# Shaping an antibody against CheW

How can an antibody grip a surface that mixes oily side chains, charged groups and exposed loop backbone? This site on the bacterial chemotaxis protein CheW spreads all three across loops, helix and strands. A binder must cover nonpolar surface without stranding polar groups away from water.

CheW sequence: MSTASLPLPEFVDDEQRQYLTFRVGRDLFGVATRYVREILEFHAITQVPMMPPLVRGVINLRGAVVPIIDLAERFGLGSTELGPRTCIVIVELQDADEAQLMGALVDAVTAVAEIEPRALRQAPAFGSRVPPEYIEDLARVDERFLTLLRMEQVLNVDQIAALAGQRNTPRLSLV

Starting antibody Fv: VH: QVQLLESGAELARPGASVKLSCKASGYTFTGYFMQWVRQRPGQGLEWIGAIDPGNGDTRYSQKFKGKATLTADTSSSTASMQLSSLASEDSAVYYCARLGLDDSYWGQGTSVTVSS VL: DIQMTQSPSSLSASLGGKVTITCKANQDISGYLAWYQHKPGKGPRLLIYYASDLASGISSRFSGSGSGRDYSFSISNLEPEDAATYYCLQSLTFPLTFGGGTKLEIK

Predicted complex (target, then binder):
């Protein structure tokens, strides 16, 4: 009679902890790679009139209009200063019954890191410059803290649209 | 340079209210909690509460609920704390502070004296 | 609420010596503990954060250690300007809580 331990399925593993790391200001952040579709070097962005500074503009990505959100503005840290390492991180988010593409403007993309569960730390009450609702976890990596983001909260389409409406800015779909 | 400049010393009678202010400069005011700490004569530091100036959310030590009210004015980058129903026990130095994981910035302290 | 028990409440020590101060939390604070120096007439000064990391511009004579609930802070090669009151602060969750403080005198 066999009681042999079967190997785990080749891939059913919510312990996979791969994160794309990037810099906003002097701080390091991470987003789970499952959200990331591609990384673009900064190019000219089509500005949308009457949008808040948070919405830096749009790009045409293979026929789709993708809004570009300035993460420094999202975090209340001012605007991203454009430089040679400035990148747009394209992420795919699920909203109701459709996927939506969003771009995050960051100061630089740094690495893809695998974060072991034991490296994770509970987010403290005031230790991050980022609102707690945007923080999934912290990680301690190479003597630095890495803030792991809840990207659905950071790039919440309804909240961003509401802020645009407060300033009498048209919804992206109506411009 | 980050700077926190507090309002001047206050003298009050028991039962009165005072409002302390803390003007911030050198950083984006709405990006960080502003915190309030007091020290009574001969006592240790006590955390009072914090405000998120970006959305007005407040947190209070249980001891100071009903005593302290925190507000923030983003147009002037000024946080304020109102102390109500003052008693002699409220005589202390009150600090505003921006406390981070790896840094801290403190006001110079505001002395409040409650006497009859 | 997280309570911090700091000991001793006062210390007296000689120049060039070493002192150690402890803080114990009533629950696990995951290393989110800072050490502050406070002198009369000035605002507190951050020395150590995240239990053991030296704040910018702070002498390596100051050190911290610990995890979970139990944390220690030490000053080596005591100098006259080290006379102050020292506090731990937990920053894991609101409300933030200070230890009771340790007054250090240099004889």
């Amino acid at each position: 009679m066999s009681t042999a331990s079967l190997p785990l399925p080749e891939f059913v593993d919510d312990e996979q902890r791969q994160y794309l790391t990037f810099r906003v200001g002097r701080d390091l952040f991470g987003v789970a790679t499952r959200y990331v579709r591609e990384i673009l070097e900064f190019h000219a962005i089509t500005q949308v009139p009457m949008m808040p500074p948070l919405v830096r503009g749009v790009i045409n990505l293979r026929g789709a209009v993708v809004p570009i959100i300035d993460l420094a503005e999202r975090f209340g840290l001012g605007s991203t200063e454009l430089g040679p390492r400035t990148c747009i991180v394209i992420v795919e988010l699920q909203d109701a019954d459709e996927a939506q593409l969003m771009g995050a403007l960051v100061d630089a993309v740094t690495a893809v890191a695998e974060i072991e569960p034991r490296a994770l730390r509970q987010a403290p009450a005031f230790g991050s410059r980022v609102p707690p609702e945007y923080i999934e976890d912290l990680a301690r990596v190479d003597e630095r803290f890495l803030t792991l983001l809840r990207m659905e909260q950071v790039l919440n389409v309804d909240q961003i649209a509401a802020l645009a409406g407060q300033r009498n800015t048209p919804r992206l779909s109506l411009v | 340079q980050v700077q926190l400049l507090e309002s001047g010393a206050e003298l009050a009678r028991p039962g009165a209210s005072v409002k302390l202010s803390c003007k911030a400069s050198g950083y984006t005011f709405t990006g960080y909690f502003m915190q309030w700490v007091r020290q009574r004569p001969g006592q240790g530091l006590e955390w009072i509460g914090a405000i998120d100036p970006g959305n007005g959310d407040t947190r209070y030590s249980q001891k100071f609920k009903g005593k302290a009210t925190l507000t923030a004015d983003t147009s002037s980058s000024t946080a304020s704390m109102q102390l109500s129903s003052l008693a002699s026990e409220d005589s202390a130095v009150y600090y505003c502070a921006r406390l981070g994981l790896d840094d801290s910035y403190w006001g110079q302290g505001t002395s409040v004296t409650v006497s009859s | 609420d997280i309570q911090m028990t700091q000991s001793p409440s006062s210390l007296s020590a000689s120049l060039g010596g070493k002192v150690t101060i402890t803080c114990k939390a009533n629950q696990d604070i995951s290393g989110y503990l800072a050490w502050y120096q406070h002198k009369p007439g000035k605002g507190p000064r951050l020395l150590i954060y995240y239990a053991s990391d030296l704040a910018s511009g702070i002498s390596s004579r100051f050190s911290g250690s610990g995890s979970g609930r139990d944390y220690s802070f030490s000053i080596s090669n005591l100098e006259p300007e080290d006379a102050a009151t020292y506090y731990c602060l937990q920053s894991l969750t609101f409300p933030l809580t200070f230890g009771g403080g340790t007054k250090l005198e240099i004889k």

Every structure here is computed, and every change in binding is a prediction rather than a measurement. Each step mutates the parent, meaning the best design so far. Binder residues are marked HC (heavy chain) or LC (light chain) and numbered sequentially along each chain; unmarked residues belong to CheW.

## Step 1: LC tyrosine 32 to asparagine

Does binding get worse or better with LC tyrosine 32 to asparagine? Worse, the prediction says. This shrinks a CDR-L1 side chain, but neither design has a reliable pose, so no contacts explain the result. The starting design remains the parent.

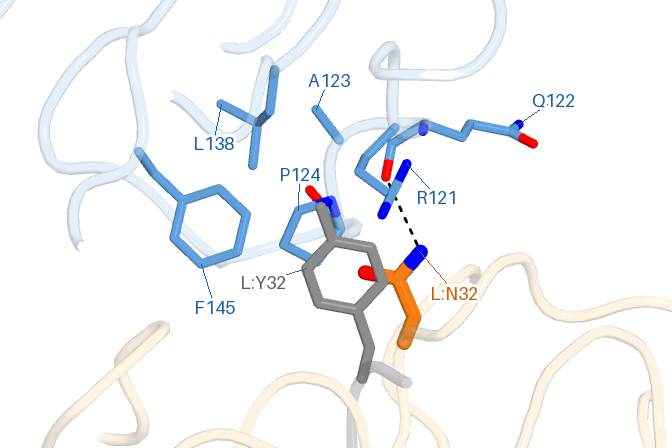
LC tyrosine 32 to asparagine near Gln122 and Pro124, with the old side chain gray, the new one orange and CheW residues blue. Here and below, any dashes link polar atoms that lie close in one sampled model; a bond that most other predictions lack is treated as absent in the text.

## Step 2: HC glycine 100 to serine, LC phenylalanine 94 to tryptophan

Do HC glycine 100 to serine and LC phenylalanine 94 to tryptophan help or harm? They help predicted binding, and both are carried forward. A credible pose emerges, with LC Trp94 in CDR-L3 resting against Ala125 and Phe126 and HC Ser100 in CDR-H3 grazing Phe126. The broad indole plausibly suits this nonpolar patch, though neither mutation can take sole credit.

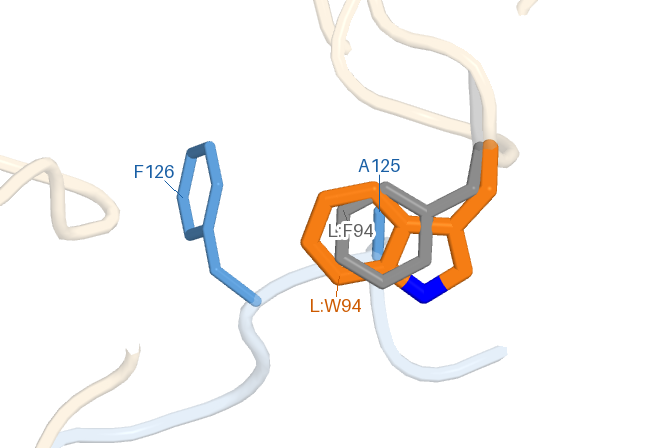
LC phenylalanine 94 to tryptophan, superimposed beside Ala125 and Phe126.

## Step 3: HC serine 100 to arginine

Could HC serine 100 to arginine boost binding? No, it likely reduces it, and serine stays. The light touch on Phe126 gives way to an uncertain pose. A long, positive side chain may fit poorly so near Phe126 and Arg129.

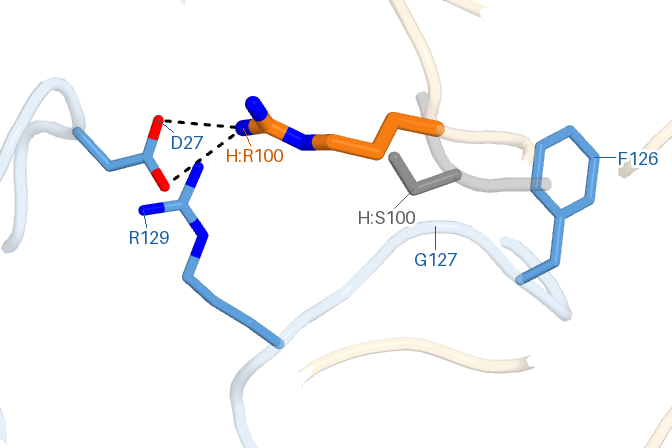
HC serine 100 to arginine near Phe126, Gly127 and Arg129.

## Step 4: LC leucine 92 to phenylalanine

Would dropping LC leucine 92 to phenylalanine mean missing a better binder? No, drop it; predicted binding declines. In CDR-L3, the leucine packs against Gln122 while its backbone hydrogen-bonds to that of Ala125. The variant has no dependable pose, perhaps because a rigid ring crowds this close approach.

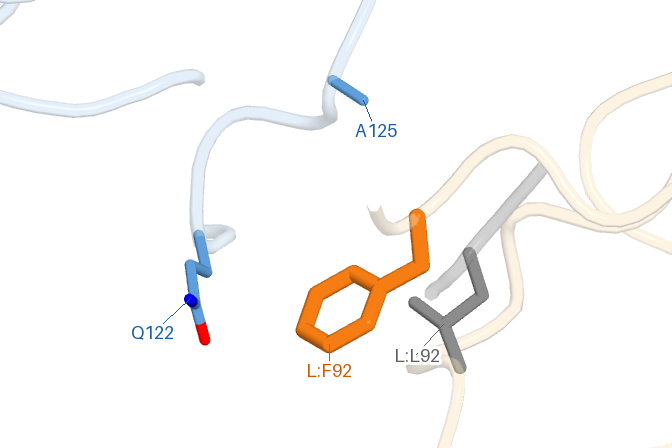
LC leucine 92 to phenylalanine beside Gln122 and Ala125.

## Step 5: HC leucine 101 to phenylalanine, LC tyrosine 32 to arginine

Is binding worse or better with HC leucine 101 to phenylalanine and LC tyrosine 32 to arginine? Much worse, most likely, so the parent stands. There, HC Leu101 in CDR-H3 meets Phe145, while LC Tyr32 covers Pro124 and hydrogen-bonds to the Gln122 backbone. The variant cannot be placed reliably; added bulk or positive charge near Arg121 could be responsible.

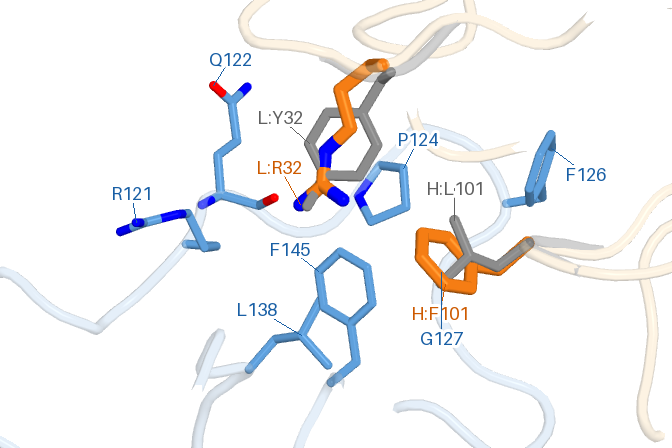
HC leucine 101 to phenylalanine and LC tyrosine 32 to arginine, superimposed near Arg121, Gln122, Pro124 and Phe145.

## Step 6: LC tryptophan 94 to leucine

Does LC tryptophan 94 to leucine help or harm? It harms computed binding, and tryptophan stays. The indole lies over Ala125 and Phe126, whereas the leucine variant has no settled pose. Hydrophobicity alone seems insufficient here, and a broad ring surface probably matters.

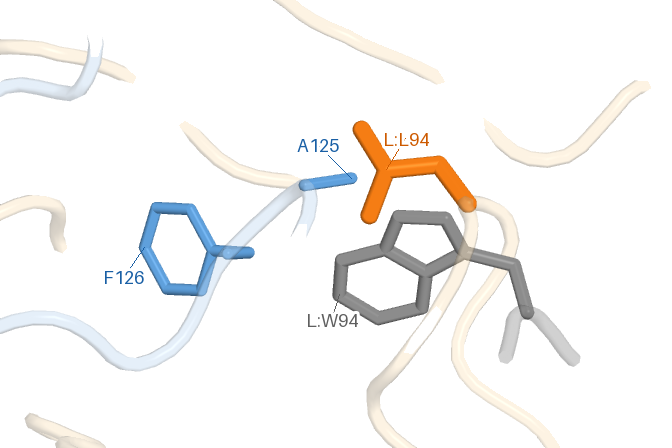
LC tryptophan 94 to leucine beside Ala125 and Phe126.

## Step 7: HC serine 100 to glycine, LC tyrosine 32 to arginine

Could HC serine 100 to glycine with LC tyrosine 32 to arginine strengthen binding? No, a large drop is predicted, and neither is kept. The parent's contacts with Phe126, Gln122 and Pro124 give way to an unresolved pose. LC Arg32 also appears in step 5, which makes it a suspect, but it is never tested alone.

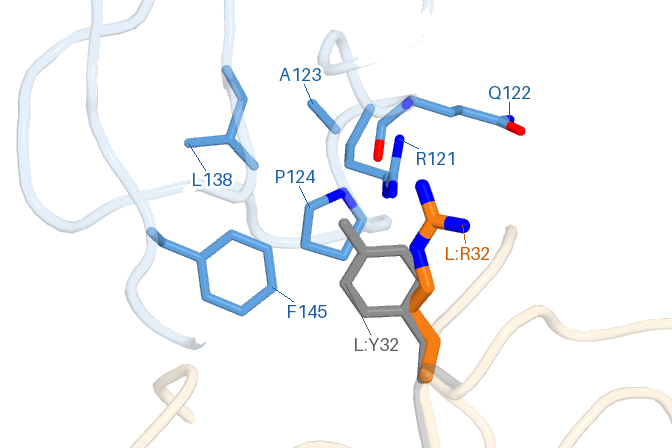
LC tyrosine 32 to arginine, superimposed near Arg121, Gln122 and Pro124.

## Step 8: HC phenylalanine 33 to tryptophan, LC tyrosine 50 to tryptophan

Would discarding HC phenylalanine 33 to tryptophan and LC tyrosine 50 to tryptophan cost us a better binder? No, discard them; predicted binding falls sharply. In the parent, HC Phe33 in CDR-H1 brushes Ala125 and Phe126, and LC Tyr50 in CDR-L2 leans on Arg140 and Phe145. The variant lacks a trustworthy pose, and either larger ring might be too bulky.

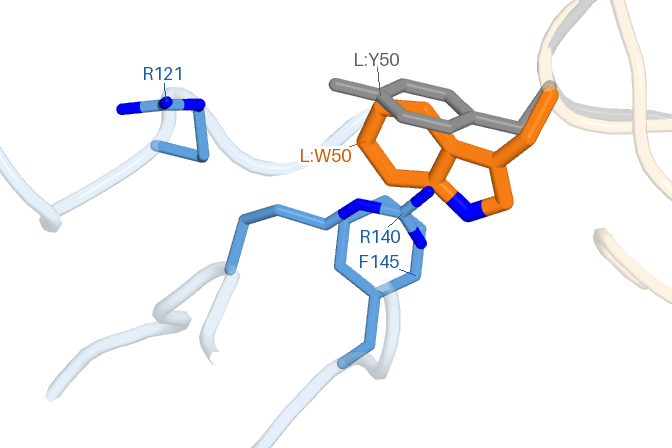
LC tyrosine 50 to tryptophan, superimposed near Arg121, Arg140 and Phe145.

## Step 9: HC glycine 54 to arginine, HC leucine 99 to phenylalanine

Does binding get worse or better with HC glycine 54 to arginine and HC leucine 99 to phenylalanine? Better, most likely, and this becomes the parent. In CDR-H2, HC Arg54 just reaches Pro131 and Tyr134, where glycine made no steady contact. In CDR-H3, HC Phe99 packs on Phe126 as leucine did, possibly with a better ring-to-ring fit.

Elsewhere, HC Thr28 now meets Gly76 and HC Phe33 meets Pro132, although HC Asp52 comes near the similarly charged Glu133. This step cannot separate the two mutations.

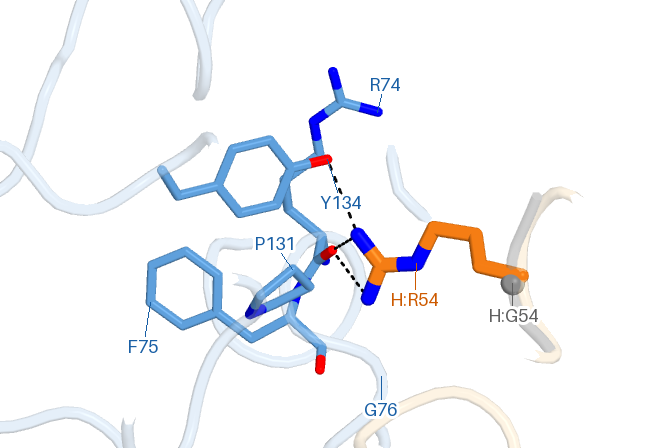
HC glycine 54 to arginine, superimposed near Gly76, Pro131 and Tyr134.

## Step 10: HC phenylalanine 99 to leucine, LC leucine 92 to valine

Do HC phenylalanine 99 to leucine and LC leucine 92 to valine help or harm? They harm modelled binding, so the parent stays. HC Leu99 still meets Phe126, but the shorter LC Val92 only skims Ala125, losing the Gln122 packing and the backbone hydrogen bond. HC Tyr32 gains contact with Arg129 and HC Asp52 moves clear of Glu133, apparently without compensating. Either mutation could carry the cost.

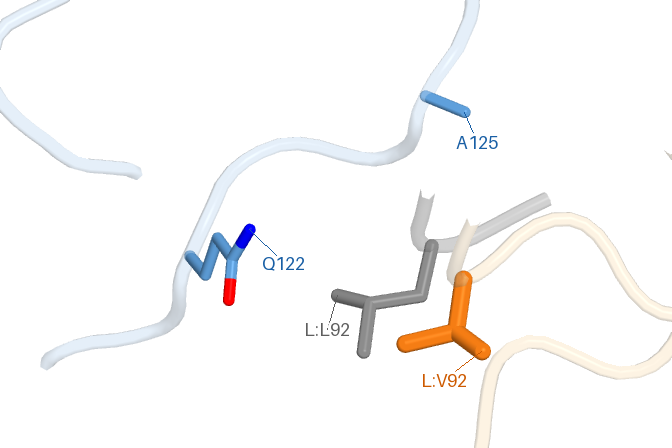
LC leucine 92 to valine beside Gln122 and Ala125.

## Step 11: LC leucine 92 to isoleucine

Could LC leucine 92 to isoleucine boost binding? No, binding likely stays level, and leucine is retained. Isoleucine preserves the Gln122 packing, while the backbone bond to Ala125 disappears, as does the hydrogen bond from HC Thr28 to Gly76. A side chain of this size may matter more than either bond.

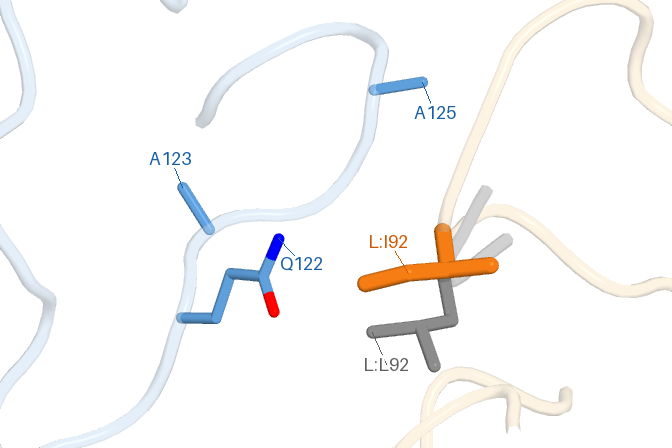
LC leucine 92 to isoleucine beside Gln122, Ala123 and Ala125.

## Step 12: LC tyrosine 32 to asparagine

Would skipping LC tyrosine 32 to asparagine in this parent mean missing a better binder? Yes, keep it; predicted binding is far better. Asparagine preserves the hydrogen bond to the Gln122 backbone but gives up the ring's packing on Gln122 and Pro124. HC Leu101 now reaches Pro124, Ser128 and Leu138, suggesting that the smaller residue lets CDR-H3 settle closer.

The gain comes despite LC Tyr50 losing its Arg121 hydrogen bond and Arg140 packing, and LC Leu92 its backbone bond to Ala125. The same mutation fared worse in step 1, so its value probably depends on the interface built since.

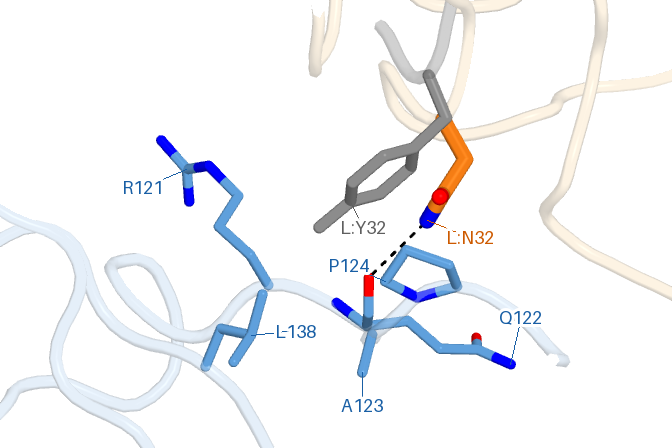
LC tyrosine 32 to asparagine near Arg121, Gln122, Pro124 and Leu138.

## Step 13: HC phenylalanine 33 to lysine

Is binding worse or better with HC phenylalanine 33 to lysine? Worse, most likely, and phenylalanine stays. Its ring spans Phe126 and Pro132, while lysine keeps only Pro132. A slender, charged side chain seems a poor cover for this nonpolar pair.

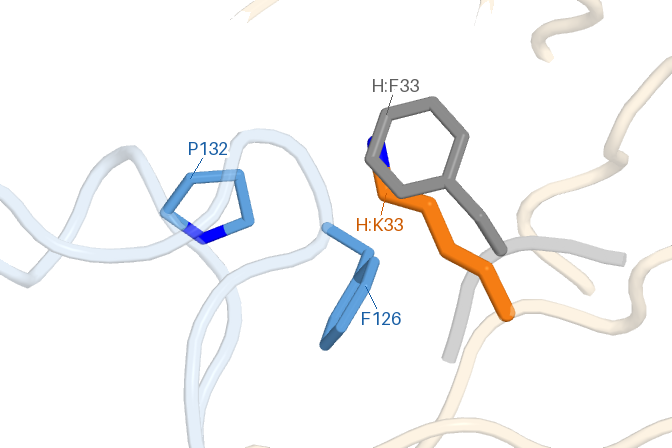
HC phenylalanine 33 to lysine beside Phe126 and Pro132.

## Step 14: HC arginine 54 to tyrosine, LC leucine 96 to tyrosine

Do HC arginine 54 to tyrosine and LC leucine 96 to tyrosine help or harm? They harm predicted binding badly, and neither is kept. In this parent, HC Arg54 lies against Pro131 and forms a salt bridge with Glu133, while LC Leu96 in CDR-L3 meets Phe126. The variant's pose is uncertain. Crowding around Phe126 is plausible, but the blame cannot be assigned.

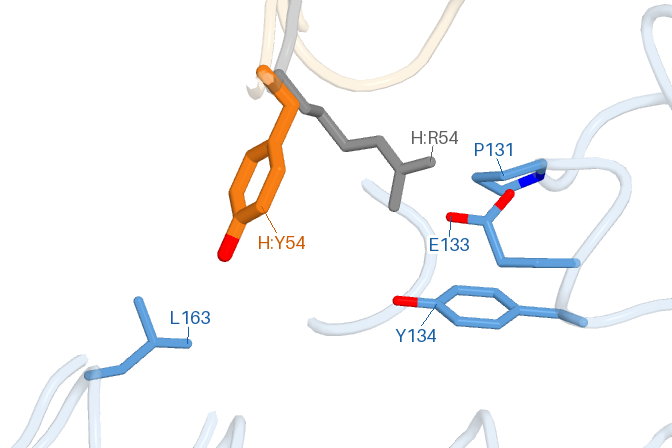
HC arginine 54 to tyrosine, superimposed near Pro131, Glu133 and Tyr134.

## Step 15: LC tyrosine 49 to tryptophan, LC tyrosine 50 to tryptophan

Could LC tyrosine 49 to tryptophan and LC tyrosine 50 to tryptophan improve binding? No, they likely reduce it, and both tyrosines stay. Framework residue LC Trp49 still meets Phe145. LC Trp50 keeps Arg121 and Phe145 and adds Leu138, but loses the hydrogen bond to the Gln122 backbone. HC Asp103 also loses its salt bridge with Arg129. These polar losses may outweigh both the extra packing and the relief of HC Asp52 leaving Glu133.

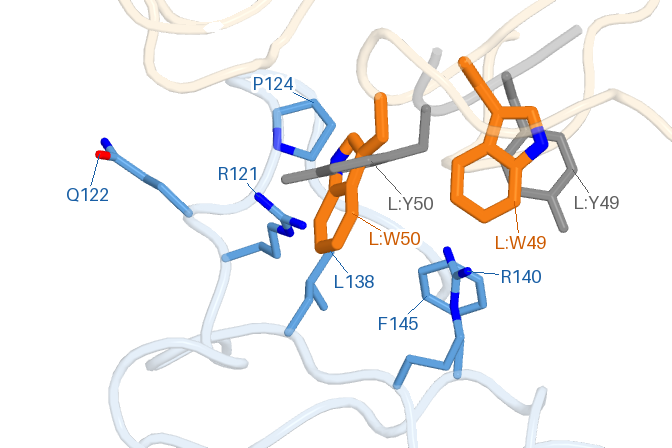
LC tyrosines 49 and 50 to tryptophan near Arg121, Gln122, Leu138 and Phe145.

## Step 16: HC arginine 54 to glycine

Would dropping HC arginine 54 to glycine mean missing a better binder? No, it is predicted to bind about the same, so arginine stays. Glycine gives up the Pro131 packing and the Glu133 salt bridge at no clear cost, perhaps because water competes for those charges. This hints that HC Phe99 drove the gain in step 9, although the parent has since changed.

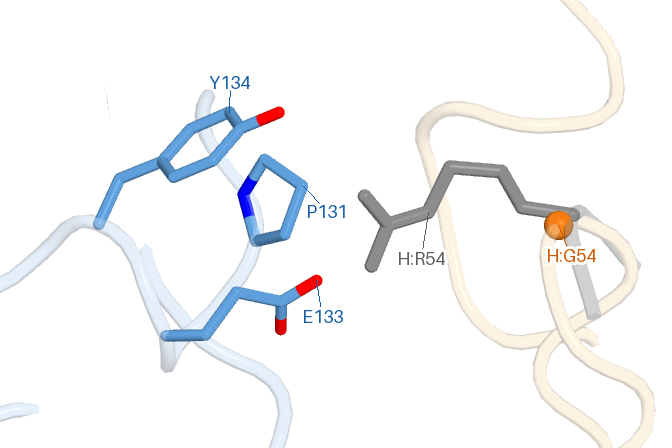
HC arginine 54 to glycine near Pro131, Glu133 and Tyr134.

## The resulting design

The best design comes from step 12 and carries HC Arg54, HC Phe99, HC Ser100, LC Asn32 and LC Trp94. It has a confidently modelled interface and is predicted to bind far better than the start.

Its sequence: VH: QVQLLESGAELARPGASVKLSCKASGYTFTGYFMQWVRQRPGQGLEWIGAIDPRNGDTRYSQKFKGKATLTADTSSSTASMQLSSLASEDSAVYYCARFSLDDSYWGQGTSVTVSS VL: DIQMTQSPSSLSASLGGKVTITCKANQDISGNLAWYQHKPGKGPRLLIYYASDLASGISSRFSGSGSGRDYSFSISNLEPEDAATYYCLQSLTWPLTFGGGTKLEIK

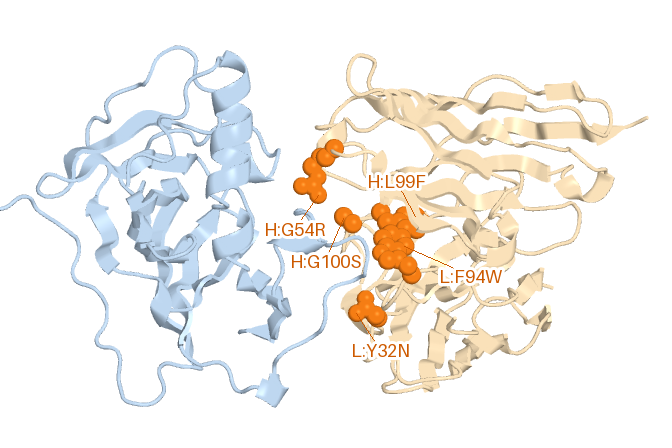
The whole final complex, with CheW pale blue, the binder pale orange and side chains that differ from the start as orange spheres.

## What CheW wants from a binder

The predictions favor a nonpolar collar around Phe126, built from aromatic HC Phe33, HC Phe99 and LC Trp94 alongside aliphatic LC Leu96. HC Leu101 covers Pro124, Leu138 and Phe145, with LC Tyr49 and LC Tyr50 also meeting Phe145. Leucine or isoleucine suits LC 92.

They also favor partners for the loop's backbone: compact LC Asn32 and LC Tyr50 for Gln122, and the LC Ser91 backbone for Ala125. Acidic residues answer the arginines, with HC Asp102 and HC Asp103 pairing with Arg129 and LC Asp53 with Arg140, though none is tested by mutation. The salt bridge from HC 54 appears optional.

The predictions discourage positive charge at HC 33 and HC 100, and probably at LC 32, as well as a ring at LC 92 or leucine at LC 94. Once the pose is established, every variant that enlarges an existing aromatic ring fares worse, so the models favor matching the available space over adding bulk.